Target, a galactosyldiacylglycerol synthase from Chloroflexota (possibly a single domain): MEYKIYNNESGELLGAINDTEMASLTSLLEEESAEDRDYYITADTVDYLEANGADAALVALLRKAVGGADGVEIRWSRAG

Starting antibody Fv: VH: QITLKESGPTLVKPTQTLTLTCTVSGFSKEISRVHWIRQPPGKALEWLGVITRLGTKHYNAAFMSRLTITKDNSKNQVVLTMNNMDPVDTATYYCAREAPFGFYLSYWGQGTLVTVSS VL: DIQMTQSPSSLSASVGDRVTITCKASQDIDLILAWYQQKPGKAPKLLIYDASYRATGVPDRFSGSGYGTDFTFTISSLQPEDIATYFCQQHGVNHATFGQGTKLEIK

Predicted structure:
């Protein structure tokens, strides 16, 4: 299964991740509420994921997505 | 639990500006991905626009010249403003929020009927 | 603009019947399709998302399938409370398009 990752502000496709990368993302980023599960990713967020064993490809994708900005809000979709 | 409720006038005269407020609750973060949709009586749903967490707005091209969506996180409100109302704009207006995992609207307000007539 | 065409526009069936509604997209929308139920005077209720996933609390008699441009919604055994209008919807990141709806009645 492939998951496409989008920027919630612009709608830009940021990249794609696999099941292992998606599980890593969801297991390491805790939610305050199940309904409020938008992921705001900052440089600190990426550093945390890397430090806790997230796949290098996921780390690279998210770091590029943040770039020089304060952060990026992301969403995903399943791809066939 | 995310909930949404629309409020505002139920009757507007032609040429007037409509202002509707969507009061949201259950957000643990800033308001994000709240949409406005309308449905003329007996007709299909029409998507109007969306506002994002950072306040970016995207509108249906058919309405963008008359349409403004804003939000106030401190008041838990998303506001729709639609200028130059016409009888064809008579519809039930809904606010709705996307699910965090997909491209679909999981949470809907009850809707408010706005009638545009003299 | 992506257009969504539903078939049929209305349907009459008996309790216990299998009901099938189709939706065609004017271009490839991958799996990004939802089905909604709307009863008179009520807001739409999400039934199916990502073409085939049931939303929480939706009975398993409701199902969806499809990919690309051709999508199907099925009620395996029609119940009296299923009287409603059903809409498909595609969702772009910054746009949404609804089908015209299928009005379902019990005969």
């Amino acid at each position: 299964m492939e998951y496409k990752i989008y920027n919630n502000e612009s709608g830009e496709l940021l990249g794609a991740i696999n099941d292992t990368e998606m599980a890593s993302l969801t297991s390491l980023l805790e939610e305050e509420s199940a309904e409020d599960r938008d992921y705001y990713i900052t440089a600190d967020t990426v550093d945390y994921l890397e430090a806790n064993g997230a796949d290098a490809a996921l780390v690279a994708l998210l770091r590029k997505a943040v770039g020089g900005a304060d952060g990026v809000e992301i969403r995903w979709s399943r791809a066939g | 639990q995310i909930t949404l409720k629309e409020s505002g006038p139920t009757l507007v005269k032609p040429t007037q500006t409509l202002t509707l407020t969507c009061t949201v609750s259950g957000f643990s973060k800033e308001i994000s991905r709240v949409h406005w949709i309308r449905q003329p009586p007996g007709k299909a749903l029409e998507w109007l626009g969306v506002i994002t967490r950072l306040g970016t707005k995207h509108y249906n091209a058919a309405f963008m010249s008359r349409l403004t969506i804003t939000k106030d996180n401190s008041k838990n409100q998303v506001v729709l403003t639609m200028n130059n109302m016409d009888p064809v704009d008579t519809a039930t207006y809904y606010c709705a929020r996307e699910a965090p995992f997909g491209f679909y609207l999981s949470y809907w307000g009850q809707g408010t009927l706005v009638t545009v007539s003299s | 603009d992506i257009q969504m065409t539903q078939s049929p526009s209305s349907l009459s069936a008996s309790v216990g019947d299998r009901v099938t509604i189709t939706c065609k997209a004017s271009q490839d929308i991958d799996l990004i399709l939802a089905w909604y139920q709307q009863k008179p005077g009520k807001a739409p209720k999400l039934l199916i998302y990502d073409a085939s996933y049931r939303a929480t609390g939706v009975p398993d008699r409701f199902s969806g399938s499809g990919y690309g441009t051709d999508f199907t919604f099925t009620i395996s055994s029609l119940q009296p409370e299923d009287i409603a209008t059903y809409f498909c919807q595609q969702h772009g990141v910054n746009h949404a398009t609804f089908g015209q709806g299928t009005k379902l009645e019990i005969k």

The site spans target strand residues Lys4, Tyr6 and Ile74 to Arg78, together with neighbouring loops bearing the acidic Glu9, Asp36, Asp38 and Glu73. Antibody residues are marked heavy or light and are numbered sequentially along each chain. All structures and binding effects described here are computed, not measured. Each variant is compared with the parent sequence, the best design up to that point.

## Variant 1

Heavy Phe103, a CDR-H3 residue resting against target Tyr6, Arg75 and Ser77, is mutated to Gln. Carrying this mutation, the modelled complex appears less stable than that of the parent sequence, which is kept. The variant cannot be placed reliably, so a need for hydrophobic packing here is only an inference.

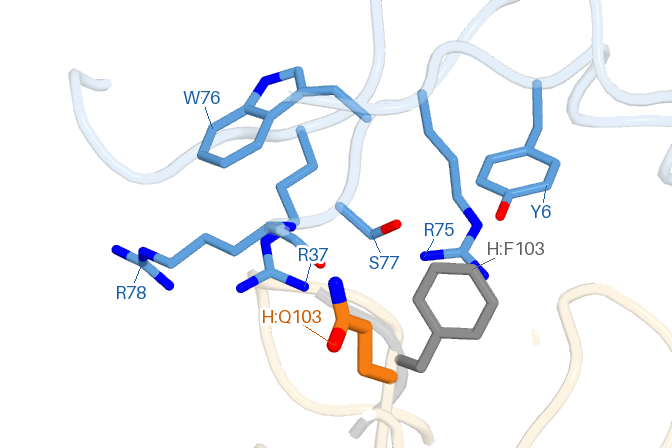
Heavy Phe103 to Gln, with the old side chain gray, the new one orange, and target residues including Tyr6, Arg75 and Ser77 blue. Only one of the repeated predictions is pictured each time, with dashes for its possible hydrogen bonds; some don't hold up in repeat predictions, and the text doesn't count them.

## Variant 2

Consider heavy Ser32 to Thr, at a CDR-H1 position hydrogen-bonded to target Glu73. Predicted affinity is neither appreciably raised nor lowered, and Ser stays. Thr preserves the bond and adds packing against Glu73, suggesting that either small hydroxyl side chain serves.

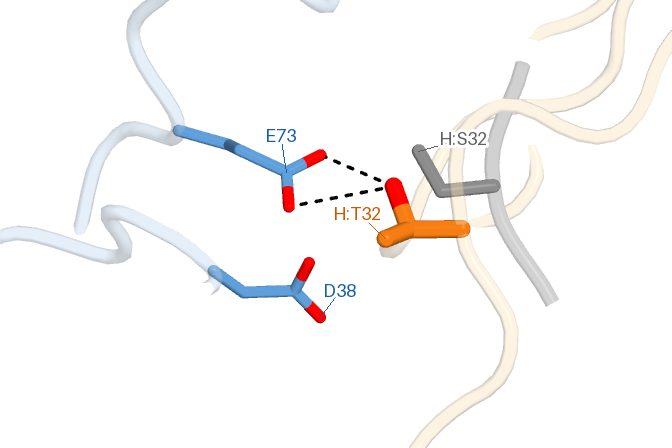
Heavy Ser32 to Thr, with target Asp38 and Glu73.

## Variant 3

Light His91 to Lys alters a CDR-L3 residue with no persistent target contact. The variant's predicted affinity is maintained, and the mutation is not adopted. Lys also fails to engage the target, which probably explains the indifference.

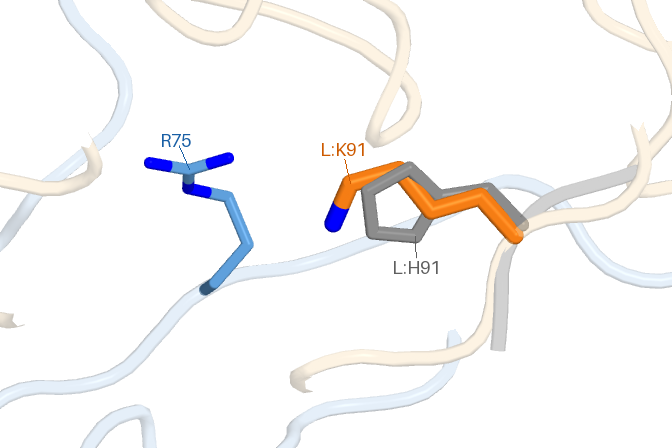
Light His91 to Lys, with target Arg75.

## Variant 4

Heavy Phe101 to Gly removes a CDR-H3 ring that lies against target Arg37 and Trp76. By the model's reckoning, this variant is a stronger binder, and it becomes the parent sequence. Gly forms a backbone-to-backbone hydrogen bond with target Trp76, while heavy Pro100 gains packing against target Tyr39 and heavy Phe103 against Trp76. Losing the side chain plausibly lets the loop settle against the target strand, outweighing contacts lost elsewhere.

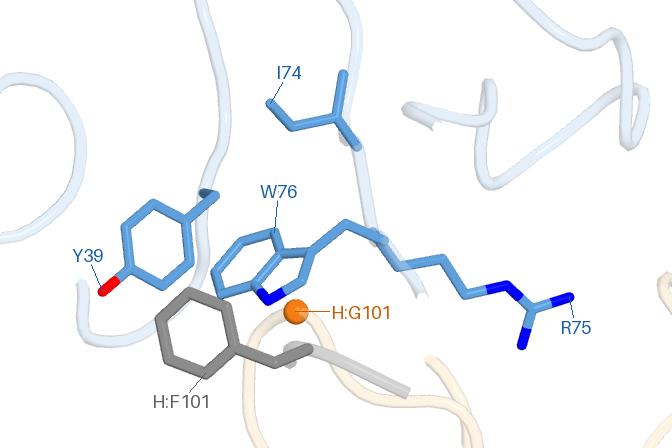
Heavy Phe101 to Gly, with the old binder superposed on the new pose beside target Tyr39, Arg75 and Trp76.

## Variant 5

Heavy Pro100, which contacts target Arg37 and Tyr39, is mutated to Arg. In our computational screen, this is predicted to weaken binding, and Pro stays. Arg touches the same two residues, so the contacts do not explain the loss.

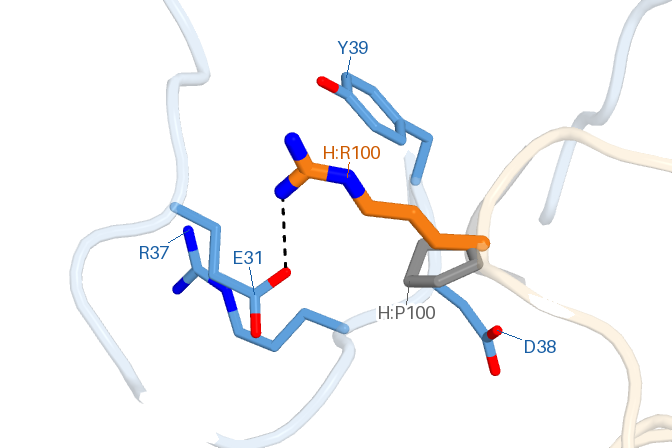
Heavy Pro100 to Arg, with target Arg37, Asp38 and Tyr39.

## Variant 6

Heavy Leu54 to Arg is paired with light Tyr49 to Glu. The CDR-H2 Leu meets target Glu9 through packing and a backbone hydrogen bond, whereas the framework Tyr has no stable contact. Per the model, binding moves upward, and both mutations are carried forward. Heavy Arg54 keeps the Glu9 contacts, adding a salt bridge to target Asp70 and a bond to the backbone of target Gly71. Light Glu49 pairs with target Arg78. Charge complementarity is a likely reason, although neither mutation is isolated.

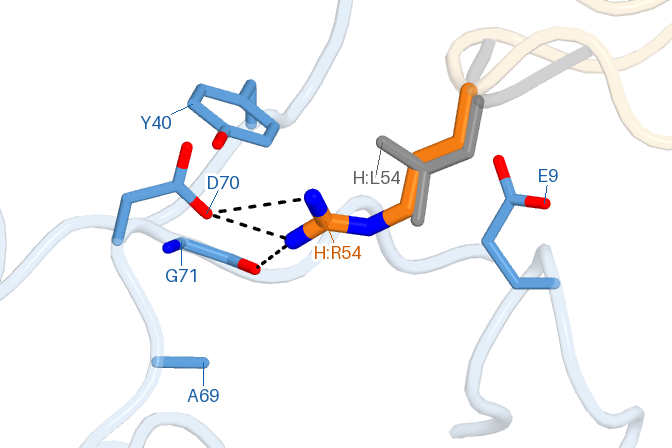
Heavy Leu54 to Arg, with target Glu9, Asp70 and Gly71.

## Variant 7

Heavy Thr56 to Gln, heavy Arg97 to Glu, heavy Gly101 to Phe and light Asp50 to Asn are combined. The original residues bond to target Glu9, Asp38, Trp76 and Arg78, respectively. With these mutations, the modelled complex appears far less stable, and the parent sequence stands. No dependable structure emerges. Possible causes include the removal of two salt bridges and the return of bulk at heavy position 101.

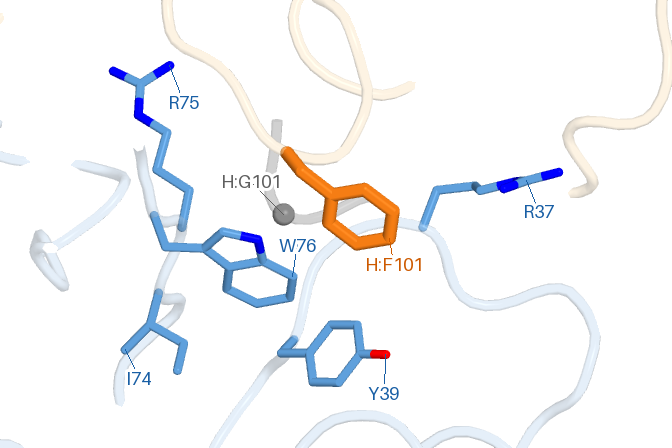
Heavy Gly101 to Phe, with target Arg37, Tyr39 and Trp76.

## Variant 8

Consider heavy Arg33 to Lys, heavy Gly102 to Ser, heavy Phe103 to Val and light Asp50 to Ser. Heavy Arg33 bonds to target Asn8 but sits near the like-charged target Arg75, which heavy Gly102 grazes. The Phe covers target Tyr6 and Arg75 to Ser77, and the Asp pairs with target Arg78. Predicted affinity is essentially unchanged, and none is retained.

Lys keeps Asn8 without the close like charge, and the heavy Ser102 backbone bonds to Arg75. However, Val covers only Arg75 and Trp76, and light Ser50 trades the salt bridge for a hydrogen bond to Ser77. Gains and losses may cancel.

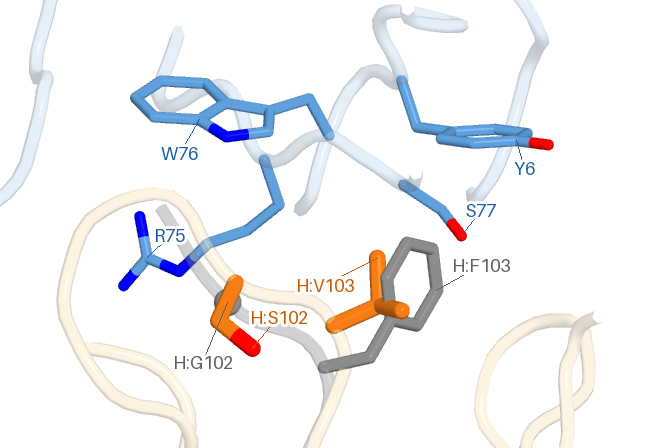
Heavy Phe103 to Val and heavy Gly102 to Ser, with target Tyr6, Arg75, Trp76 and Ser77.

## Variant 9

The heavy chain receives Glu30 to Thr, Arg33 to Ser, Pro100 to Arg and Phe103 to Leu. On the target, the Glu brushes Asp38, the Arg bonds to Asn8 near Arg75, the Pro touches Arg37 and Tyr39, and the Phe covers Tyr6 and Arg75 to Ser77. The variant's predicted affinity increases, and it becomes the parent sequence.

Heavy Thr30 makes no lasting contact, and heavy Leu103 preserves the ring's contacts. Heavy Ser33 bonds to Asn8 without placing a positive charge by Arg75, although heavy Arg97 now lies near that residue. Heavy Arg100 adds a bond to the Arg37 backbone and packing against Asp38. Because this Arg was unfavorable alone in an earlier parent sequence, it may depend on context or be offset by its companions.

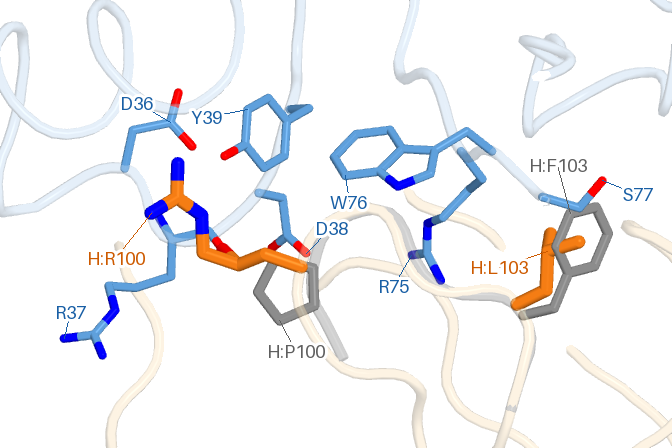
Heavy Pro100 to Arg and heavy Phe103 to Leu, with target Asp36 to Tyr39 and Arg75 to Ser77.

## Variant 10

Heavy Gly101, backbone-bonded to target Trp76, is mutated to Gln. Per the model, binding moves sharply downward, so Gly stays. Gln touches Trp76 but loses the backbone bond, and heavy Ser32 loses its bonds to target Glu73 and Arg75. A side chain here seems to obstruct close approach to the strand.

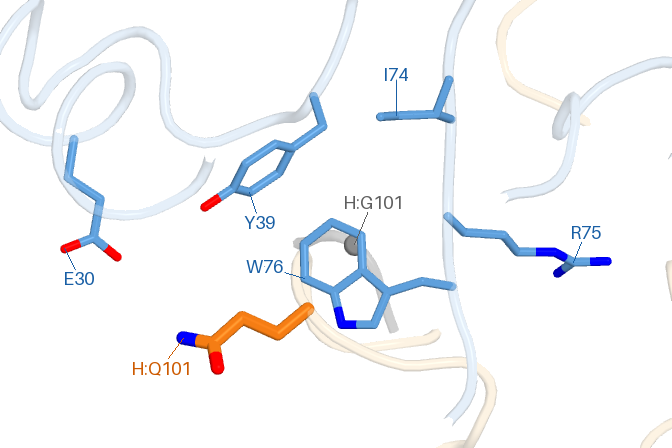
Heavy Gly101 to Gln, with target Tyr39, Ile74, Arg75 and Trp76.

## Variant 11

The light chain receives Glu49 to Tyr, Tyr53 to Ile, Val93 to Ile and Asn94 to Leu. On the target, the Glu now only grazes Arg78, the Tyr contacts Met1 and Arg78, the Val contacts Tyr6, Asn8 and Gly11, and the Asn bonds to the Ser10 backbone. Carrying these mutations, the modelled complex appears much less stable, and all are discarded. The Met1 and Asn8 contacts disappear, and light Leu94 packs without hydrogen bonding. Heavy Ser32 also loses its original partners, so the damage may be distributed.

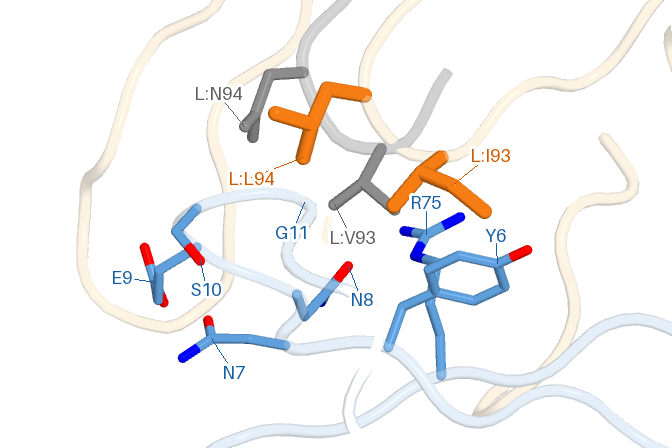
Light Val93 to Ile and light Asn94 to Leu, with target Tyr6 to Gly11 and Arg75.

## Variant 12

Consider heavy Phe27 to Glu, at a CDR-H1 position lacking consistent target contact. Computed affinity is about level with that of the parent sequence, which is kept. Glu lies near the like-charged target Asp38, apparently at little cost.

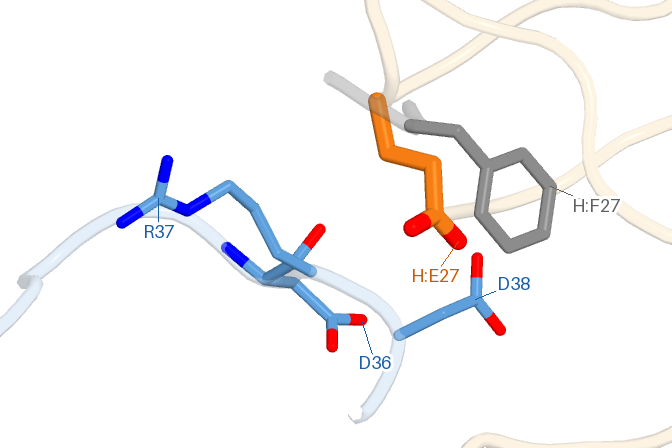
Heavy Phe27 to Glu, with target Asp36, Arg37 and Asp38.

## Variant 13

Heavy Gly26 to Arg accompanies light Tyr53 to Trp. The Gly has no regular partner, while the Tyr contacts target Met1 and Arg78. The variant's predicted affinity is maintained, and neither mutation is adopted. The new Arg remains unengaged, and Trp keeps the Arg78 contact, suggesting that another aromatic ring can serve there.

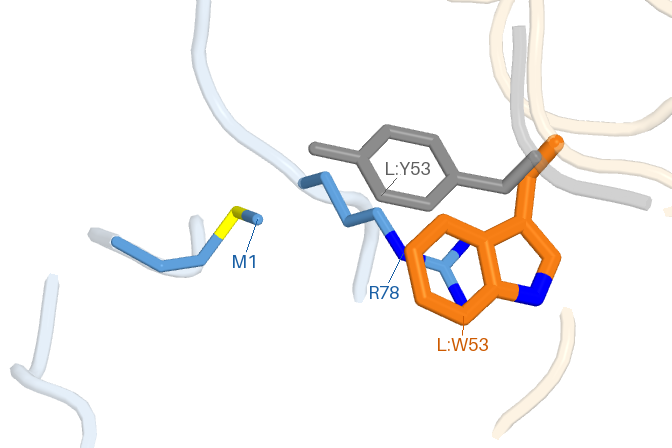
Light Tyr53 to Trp, with target Met1 and Arg78.

## Variant 14

The heavy chain receives Ser32 to Gly, Arg54 to Phe, Gly101 to Tyr and Leu103 to Phe. On the target, the Ser bonds to Glu73 and Arg75, the Arg to Glu9 and Gly71, and the Gly to Trp76, while the Leu covers Tyr6 and Arg75 to Ser77. By the model's reckoning, this is a far weaker binder, and the parent sequence stands. Heavy Phe103 preserves the packing, but heavy Gly32 disengages, heavy Phe54 loses Gly71, and heavy Tyr101 exchanges the Trp76 bond for contact with target Arg37. The lost hydrogen bonds probably contribute.

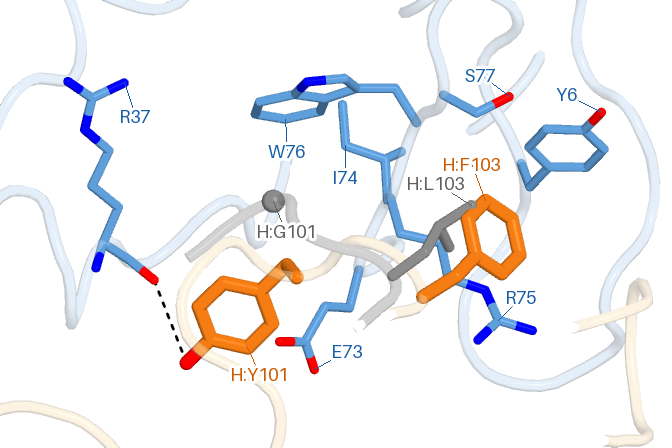
Heavy Leu103 to Phe and heavy Gly101 to Tyr, with target Tyr6, Arg37 and Glu73 to Ser77.

## Variant 15

Heavy Ser32 to Tyr and light Tyr53 to Ile replace, respectively, a partner of target Glu73 and Arg75 and one of target Met1 and Arg78. In our computational screen, the pair is predicted to weaken binding greatly and is dropped. The binding geometry is uncertain. Tyr may crowd a small polar site, or Ile may substitute poorly for a ring against Arg78.

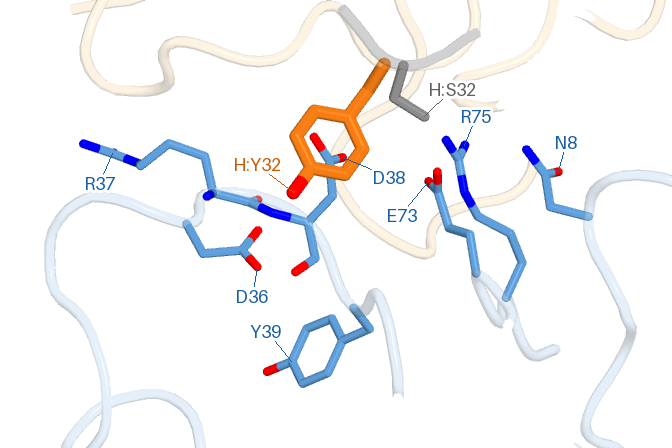
Heavy Ser32 to Tyr, superposed on the earlier design's pose beside target Asp38, Glu73 and Arg75.

## Resulting design

Variant 9 is the best overall and is predicted to bind far better than the starting antibody. It carries heavy Thr30, Ser33, Arg54, Arg100, Gly101 and Leu103, together with light Glu49.

Final sequence: VH: QITLKESGPTLVKPTQTLTLTCTVSGFSKTISSVHWIRQPPGKALEWLGVITRRGTKHYNAAFMSRLTITKDNSKNQVVLTMNNMDPVDTATYYCAREARGGLYLSYWGQGTLVTVSS VL: DIQMTQSPSSLSASVGDRVTITCKASQDIDLILAWYQQKPGKAPKLLIEDASYRATGVPDRFSGSGYGTDFTFTISSLQPEDIATYFCQQHGVNHATFGQGTKLEIK

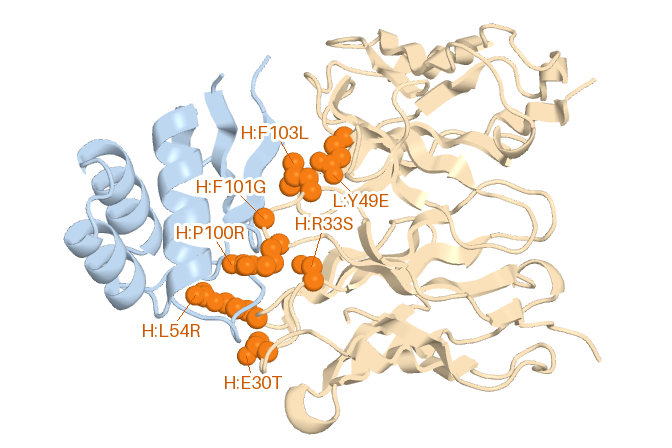
The final complex, with the target pale blue, the antibody pale orange, and side chains that differ from the start as orange spheres.

The predictions favor a CDR-H3 whose backbone bonds to the target strand at Arg75 and Trp76. Gly at heavy 101 has the clearest support, alongside a hydrophobic residue such as Leu or Phe at heavy 103. Around this core, the favored designs place a small hydroxyl at heavy 32 against target Glu73, hydrogen-bond donors from CDR-H2 around target Glu9, and complementary charges: heavy Arg53, heavy Arg97, heavy Glu98 and light Asp50 opposite target Glu73, Asp38, Arg75 and Arg78, respectively.

Support for heavy Ser33, heavy Arg54, light Asn94 and an aromatic ring at light 53 comes only from combined mutations. The predictions argue against bulk at heavy 101, polar Gln at heavy 103 and, less certainly, losing the small hydroxyl at heavy 32 or several polar contacts at once.